Student: The target is UPF0312 protein SAMN05216272_107226, from Pseudomonadota.

Target sequence: MLKKTLAAVALGCALFGAGQAMAADYQIDKEGQHAFIEFRIKHLGYSWLYGRFDDFDGAFTFDEKNPAADKVKVTIKTDSVNTNHAERDKHLRSAEFLNVAKNPTATFESTAVKADGKQAEIIGNLSLNGVTRPVTIKAELVGQGDDPWGGYRAGFVGSTTLKLKDFNIQTDLGPASQDVELTLSVEGVRQ

Starting binder: QRREPTEEEDDREFFRLYNRMLEVAEDGEEAYDIAWDYFFGSYRELRRLLRRMEETAEEVAAESNPEYARLYRRIIPVLRRVLRRRQ

Structure prediction before any mutation:
Amino acid sequence: MLKKTLAAVALGCALFGAGQAMAADYQIDKEGQHAFIEFRIKHLGYSWLYGRFDDFDGAFTFDEKNPAADKVKVTIKTDSVNTNHAERDKHLRSAEFLNVAKNPTATFESTAVKADGKQAEIIGNLSLNGVTRPVTIKAELVGQGDDPWGGYRAGFVGSTTLKLKDFNIQTDLGPASQDVELTLSVEGVRQ
Amino acid sequence: QRREPTEEEDDREFFRLYNRMLEVAEDGEEAYDIAWDYFFGSYRELRRLLRRMEETAEEVAAESNPEYARLYRRIIPVLRRVLRRRQ
């Protein structure tokens, strides 16, 4: 019943409201360098150490009229960790931290999206250091619209906090340093 | 013949000594500070750590339990090798 009805109605709706009735696919603009994943961890309770991952790709669907159908998938090259300190980055890539040799990628894949206006909770599975755990990203639509090159863009900021022990990262950096705060800033180009 | 440890071997030895220090310490703050400098510190920070540990090893032996003091002293040659390699 629903399949047959949808096929007939979809043809009619496509003629009058195709851009409003369909979820749109977006590719994260890695090439234009409008894609950032940053992290921070406390140094003994005194200050924050900041870093980023320079190399990641991803895609998402975004439909303001039906956000429950939205999906997000992001893949991070773990060897791209960058704290502007070569020896620290080498240690972060080692078996005591990210273990890049065995885990060259970290991946996030959404399982549910709950939106309220420009705000959203993106629930999904993060695989990091060979361990997969559910993670919720709190996201905010920054803006969207036609771009100057004839395309359409949508930009989001997101954040989440990870516990290092949840991902079996073996090095204990002290009680003030058990959590890592992640911030993402991405701009998608509608496909 | 025995060769000098590699960088990876020194990192493993540091990690082993560090975890044992945490197991026996009454308070982990000094050990956490050492680990932050080892893994995340600049060359200058690591040099300062080495100097401090060399200067305080006798005091640590007098004030800490014997196993912590032994582990503390065993980190010193690891730091010397690491600094030599970075230089």

All structures and outcomes here are computed predictions, with no experiment to confirm them.

How does the binder fare with L22F and Y38F?

Tutor: L22 in helix 1 rests against target D172, and Y38 in helix 2 grazes target H91. The variant ranks lower than the start, which stays in place. No reliable bound arrangement emerges, so the cost could come from extra bulk at 22, the missing hydroxyl at 38, or both.

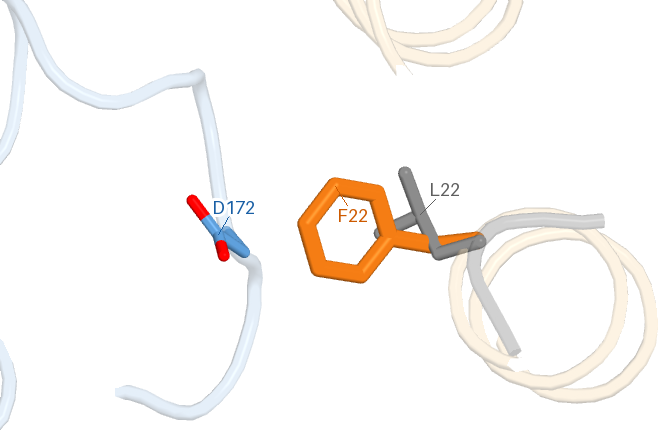
Binder L22F beside target D172, with the old side chain gray, the new one orange and the target blue. Each close-up shows one of several predicted models, with close polar atoms joined by dashes; the text counts only contacts that most of the models share.

Student: What about E7P with Y72H?

Tutor: E7 in helix 1 forms a salt bridge with target K90 and lies near the like charge of target E87. Y72 in helix 4 has no lasting target contact. This pair ranks far lower than the start, and its placement is uncertain. Proline removes the charge and may disturb the helix, but its effect cannot be separated from Y72H.

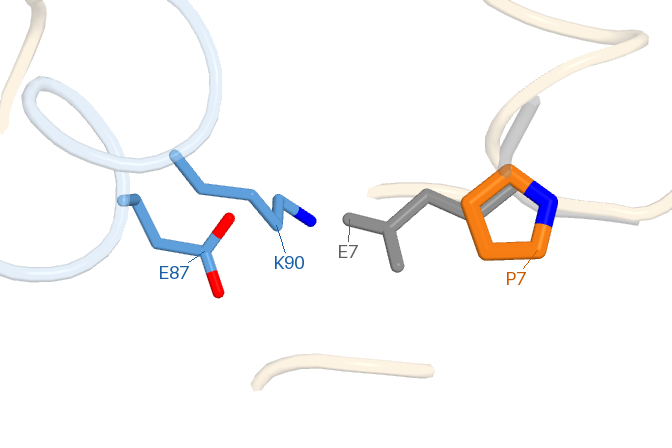
E7P overlaid on the earlier pose, near target E87 and K90.

Student: And F39Y?

Tutor: F39 in helix 2 lies against target H91, F97 and T171, with a backbone hydrogen bond to H91. The variant ranks higher and becomes the best design so far. Tyrosine touches the same residues. Its hydroxyl may suit these partly polar surroundings, though no new contact explains the gain.

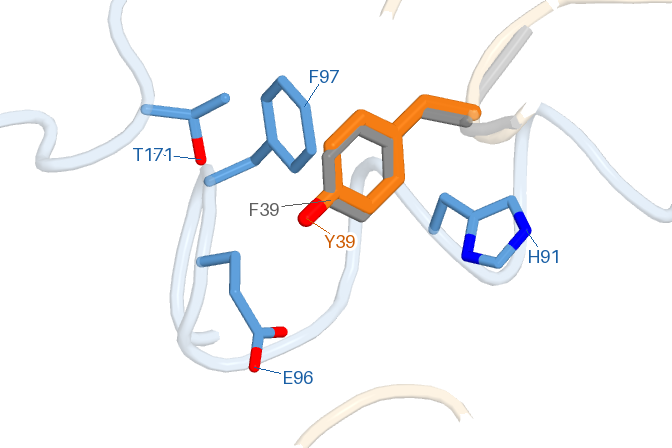
F39Y among target H91, E96, F97 and T171.

Student: With Y39 carried forward, what does Y32E do?

Tutor: Y32 in helix 2 covers the target loop at L173, G174 and P175. Glutamate ranks far lower, leaving no dependable model of the complex. A charged side chain is probably a poor replacement for a broad ring on this nonpolar surface.

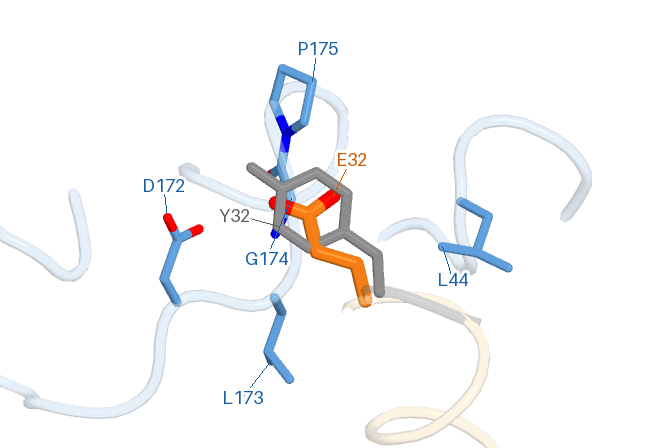
Y32E overlaid on the earlier pose, by target L173, G174 and P175.

Student: What happens with S42G?

Tutor: S42, in the loop after helix 2, only brushes target H85. The variant ranks far lower and cannot be placed with confidence. So light a contact hardly explains that; glycine may make the binder's loop too flexible.

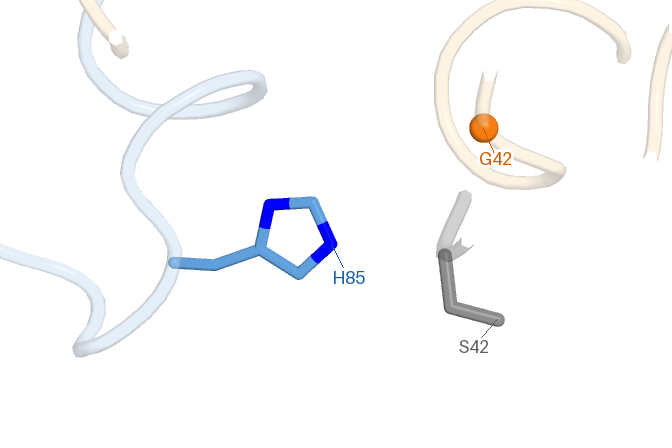
S42G overlaid on the earlier pose, near target H85.

Student: How about D11R?

Tutor: D11 in helix 1 makes glancing contact with target H91 and E96. Arginine ranks higher and joins Y39 in the best design so far. It meets target S94 and forms a salt bridge with E96, while binder E7 stops packing against target K90. The likely benefit is a long, positive side chain where a negative one faced an acid.

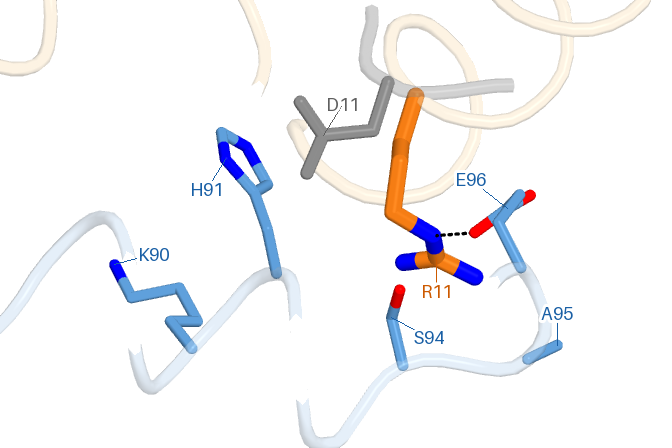
D11R with target H91, S94 and E96.

Student: What does R86H change?

Tutor: R86 in helix 4 leans on target E87 and forms a salt bridge with it. With histidine the design ranks lower. H86 has no steady target contact, although binder Y43 now touches E87. Histidine is presumably too short and too seldom charged to replace arginine here.

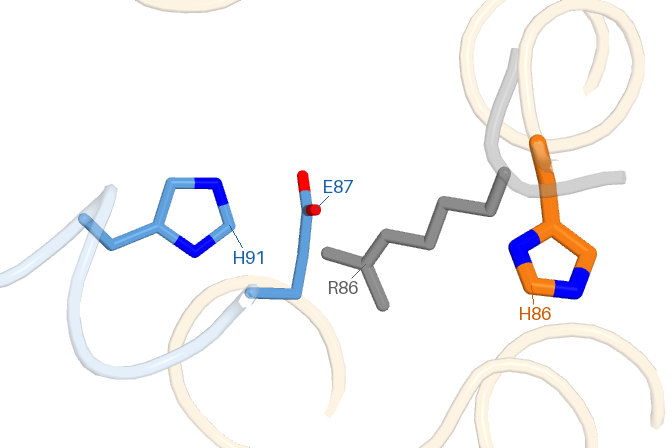
R86H near target E87 and H91.

Student: And F15E?

Tutor: F15 in helix 1 sits against target E96 and T171. This substitution ranks far lower. The ring's packing disappears and a negative charge lands beside E96. Both probably hurt, even though binder Y39 picks up contact with that glutamate.

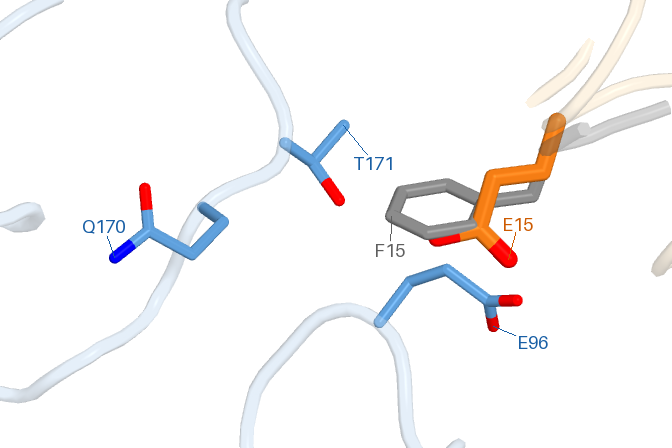
F15E facing target E96, Q170 and T171.

Student: What if W36Q and F40Q come together?

Tutor: Both positions are in helix 2. W36 spans target K42, H43, L44, L49 and L173, and hydrogen bonds to the L173 backbone. F40 touches target R88, L92, F97 and L173, with a backbone hydrogen bond to R88. The variant ranks far lower, with no trustworthy placement. Polar glutamines likely cannot fill this largely hydrophobic patch, though the share of each is unknown.

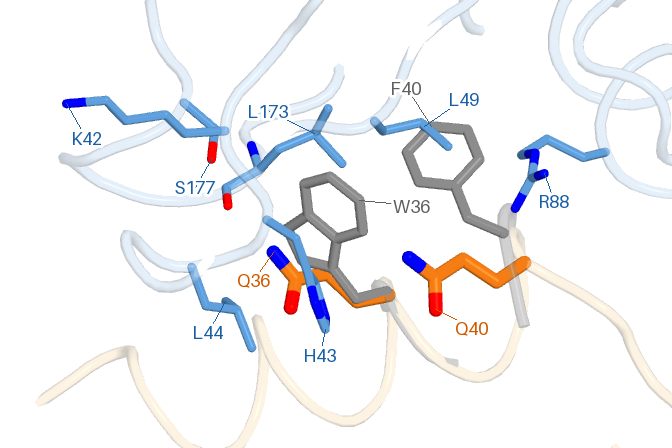
W36Q and F40Q overlaid on the earlier pose, among target H43, L44, L49, R88 and L173.

Student: How do L22H and Y39K fare?

Tutor: L22 touches target D172, while Y39 packs with target H91, F97 and T171 and makes a backbone hydrogen bond to H91. Together the substitutions rank far lower, and the bound arrangement is unresolved. Trading a packed ring for a charge is a plausible cause, but histidine at 22 may contribute.

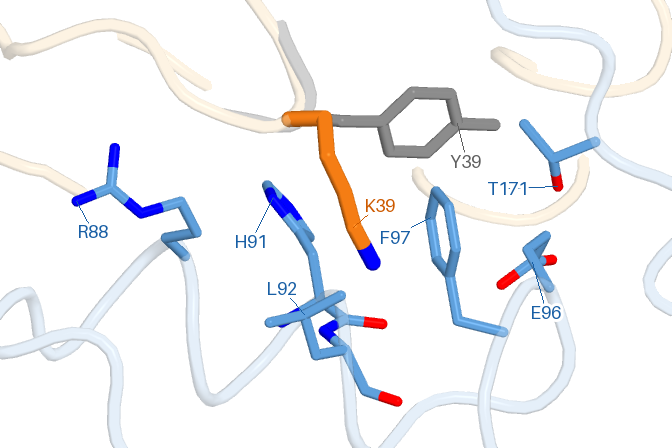
Y39K overlaid on the earlier pose, by target H91, F97 and T171.

Student: What about R11K?

Tutor: R11 contacts target S94 and holds the salt bridge to E96. Lysine ranks far lower. It only skims those residues, although binder Y39 gains contact with E96 and binder R86 hydrogen bonds to target H91. Positive charge alone seems insufficient; arginine's reach and broad guanidinium group probably matter.

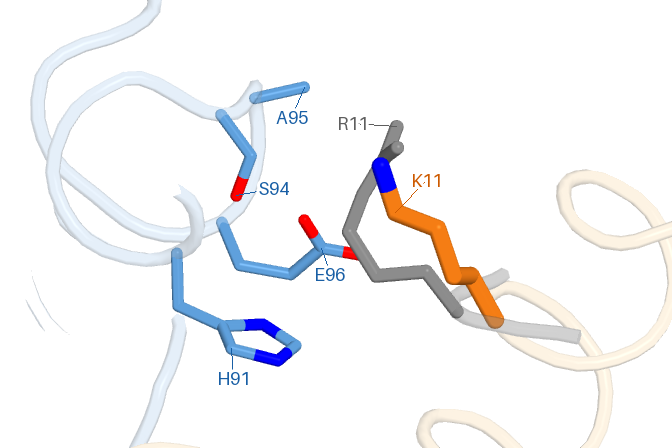
R11K beside target S94 and E96.

Student: And F15H with W36L?

Tutor: F15 rests on target E96 and T171, and W36 bridges the target's K42 region and L173. The result ranks far lower. H15 keeps the old partners and adds target Q170, but L36 retains only target L44 and L173, without the hydrogen bond. Nearby, binder Y39 loses its backbone bond to target H91, and binder F40 shifts from target L92 to L49. Losing tryptophan's breadth looks costly, though this pair does not isolate it.

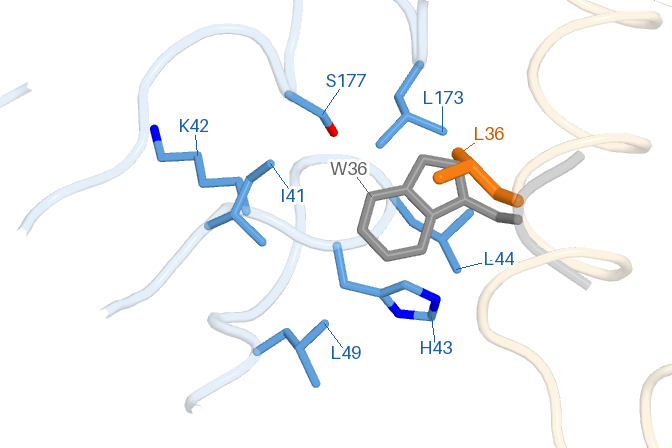
W36L among target K42, H43, L44, L49 and L173.

Student: What comes of D33K and E58D?

Tutor: D33 in helix 2 just reaches target L44, and E58 in helix 3 has no regular target contact. This variant ranks higher, so both substitutions enter the best design so far. K33 settles against L44, D58 stays off the interface, and binder F15 gains contact with target Q170. Lysine's long hydrocarbon stem may suit leucine, but neither substitution can take sole credit.

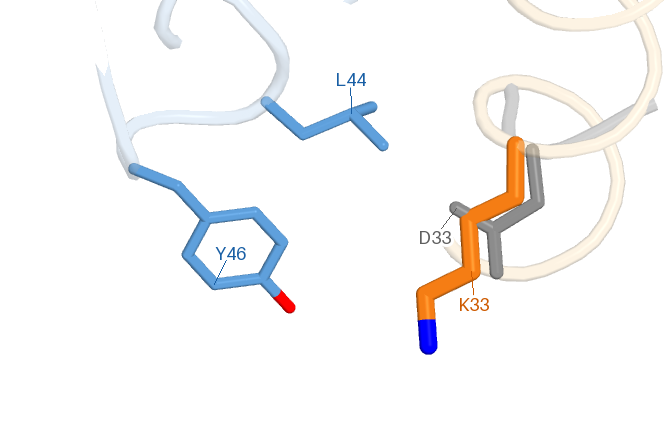
D33K near target L44 and Y46.

Student: On that design, what does Y38N do?

Tutor: Y38 now lies against target H91. Asparagine ranks far lower, with no clear position for the binder. A small amide probably cannot replace tyrosine against the histidine ring. The earlier variant containing Y38F leaves open whether the hydroxyl matters too.

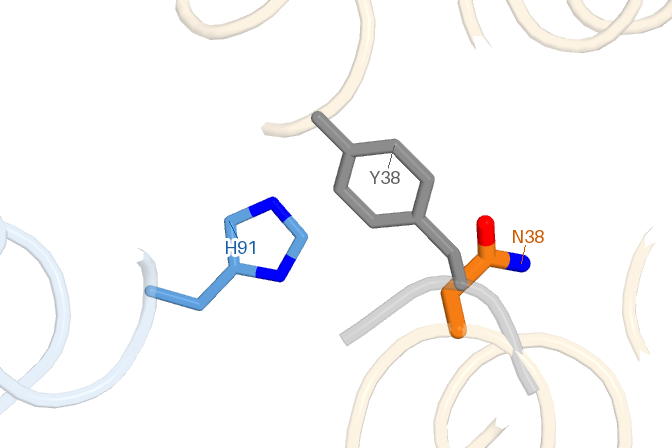
Y38N overlaid on the earlier pose, beside target H91.

Student: How about Y39L plus G41L?

Tutor: Y39 contacts target H91, F97 and T171, and the binder's loop residue G41 makes a backbone hydrogen bond to target H85. The pair ranks far lower. L39 swaps target T171 for L173, L41 loses the H85 bond, and binder R11 loses its salt bridge. Removing the ring, crowding the turn, or both may shift the wider interface.

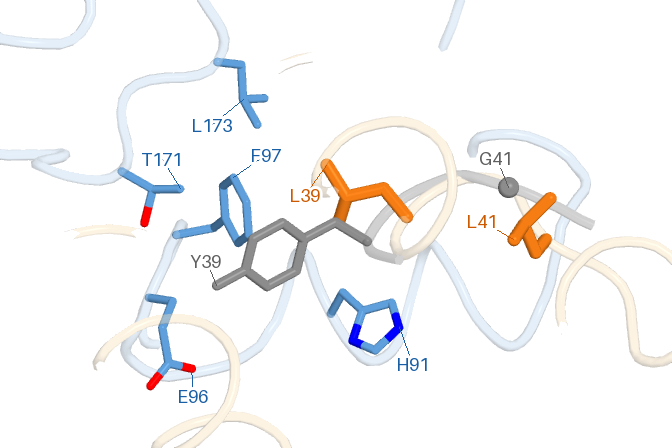
Y39L and G41L with target H91, F97, T171 and L173.

Student: What if R11D restores the starting residue?

Tutor: R11 still touches target S94 and pairs with E96. The reversal ranks lower. Aspartate scarcely reaches target H91 and E96; binder E7 regains packing with target K90, while binder Y38 loses its packing with H91. This supports a role for the salt bridge, though the result with lysine warns against reading it as charge alone.

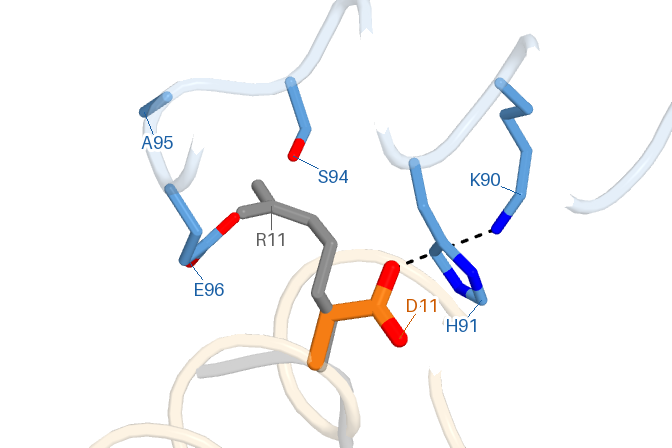
R11D near target K90, H91, S94 and E96.

Student: And F40L?

Tutor: F40 nestles among target R88, L92, F97 and L173. Leucine ranks far lower. It keeps R88 and L92 and adds target L49, but misses F97 and L173, and binder G41 loses its bond to target H85. The site appears to need the ring's size and shape as well as hydrophobicity.

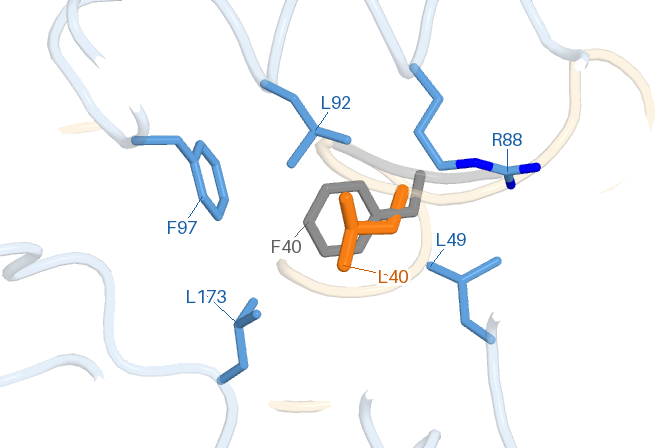
F40L among target L49, R88, L92, F97 and L173.

Student: How does R86H fare with K33 and D58 present?

Tutor: R86 again has its salt bridge with target E87. Here histidine ranks far lower than the best design so far, and the complex is uncertain. Losing the charge pair probably matters, but the contacts do not explain why the drop is larger this time.

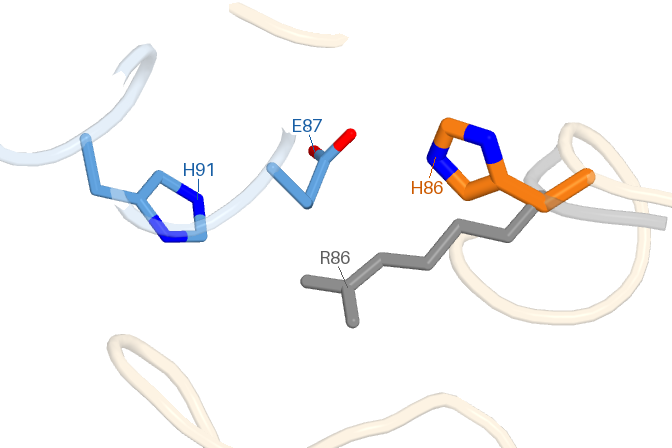
R86H overlaid on the earlier pose, near target E87 and H91.

Student: Which design is best overall?

Tutor: The one carrying D11R, D33K, F39Y and E58D. It ranks far higher than the start, and its interface is predicted with confidence.

Final sequence: QRREPTEEEDRREFFRLYNRMLEVAEDGEEAYKIAWDYYFGSYRELRRLLRRMEETADEVAAESNPEYARLYRRIIPVLRRVLRRRQ

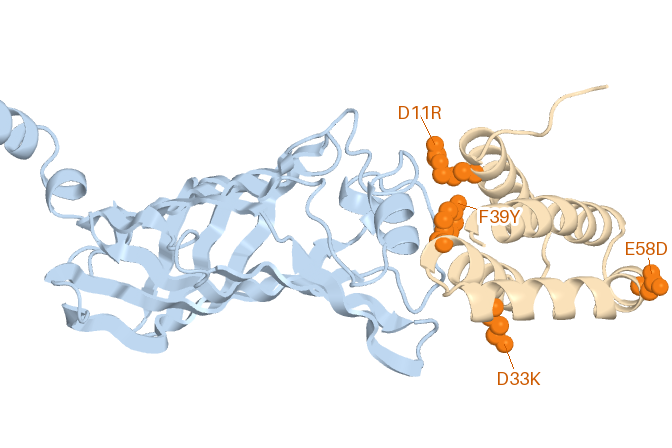
The final complex, with the target pale blue, the binder pale orange and side chains that differ from the start as orange spheres.

Student: What does this target want from a binder?

Tutor: The predictions favor an aromatic face on helix 2. Binder Y32 covers the target's L173 to P175 loop, Y38 and Y39 meet target H91, and F40 reaches target L92, F97 and L173. Binder W36 spans the neighboring hydrophobic surface, though its evidence comes only from paired substitutions. Helix 1 adds F15 against target E96, Q170 and T171.

Around that core, they favor arginines at binder positions 11 and 86, paired with target E96 and E87. Lysine at 33 is favored at least alongside D58, and the binder's G41 and S42 turn is best left intact near target H85. They argue against charged or smaller replacements for the interface rings, an acid facing target E96, glycine at 42, and even such seemingly mild swaps as lysine at 11 or histidine at 86.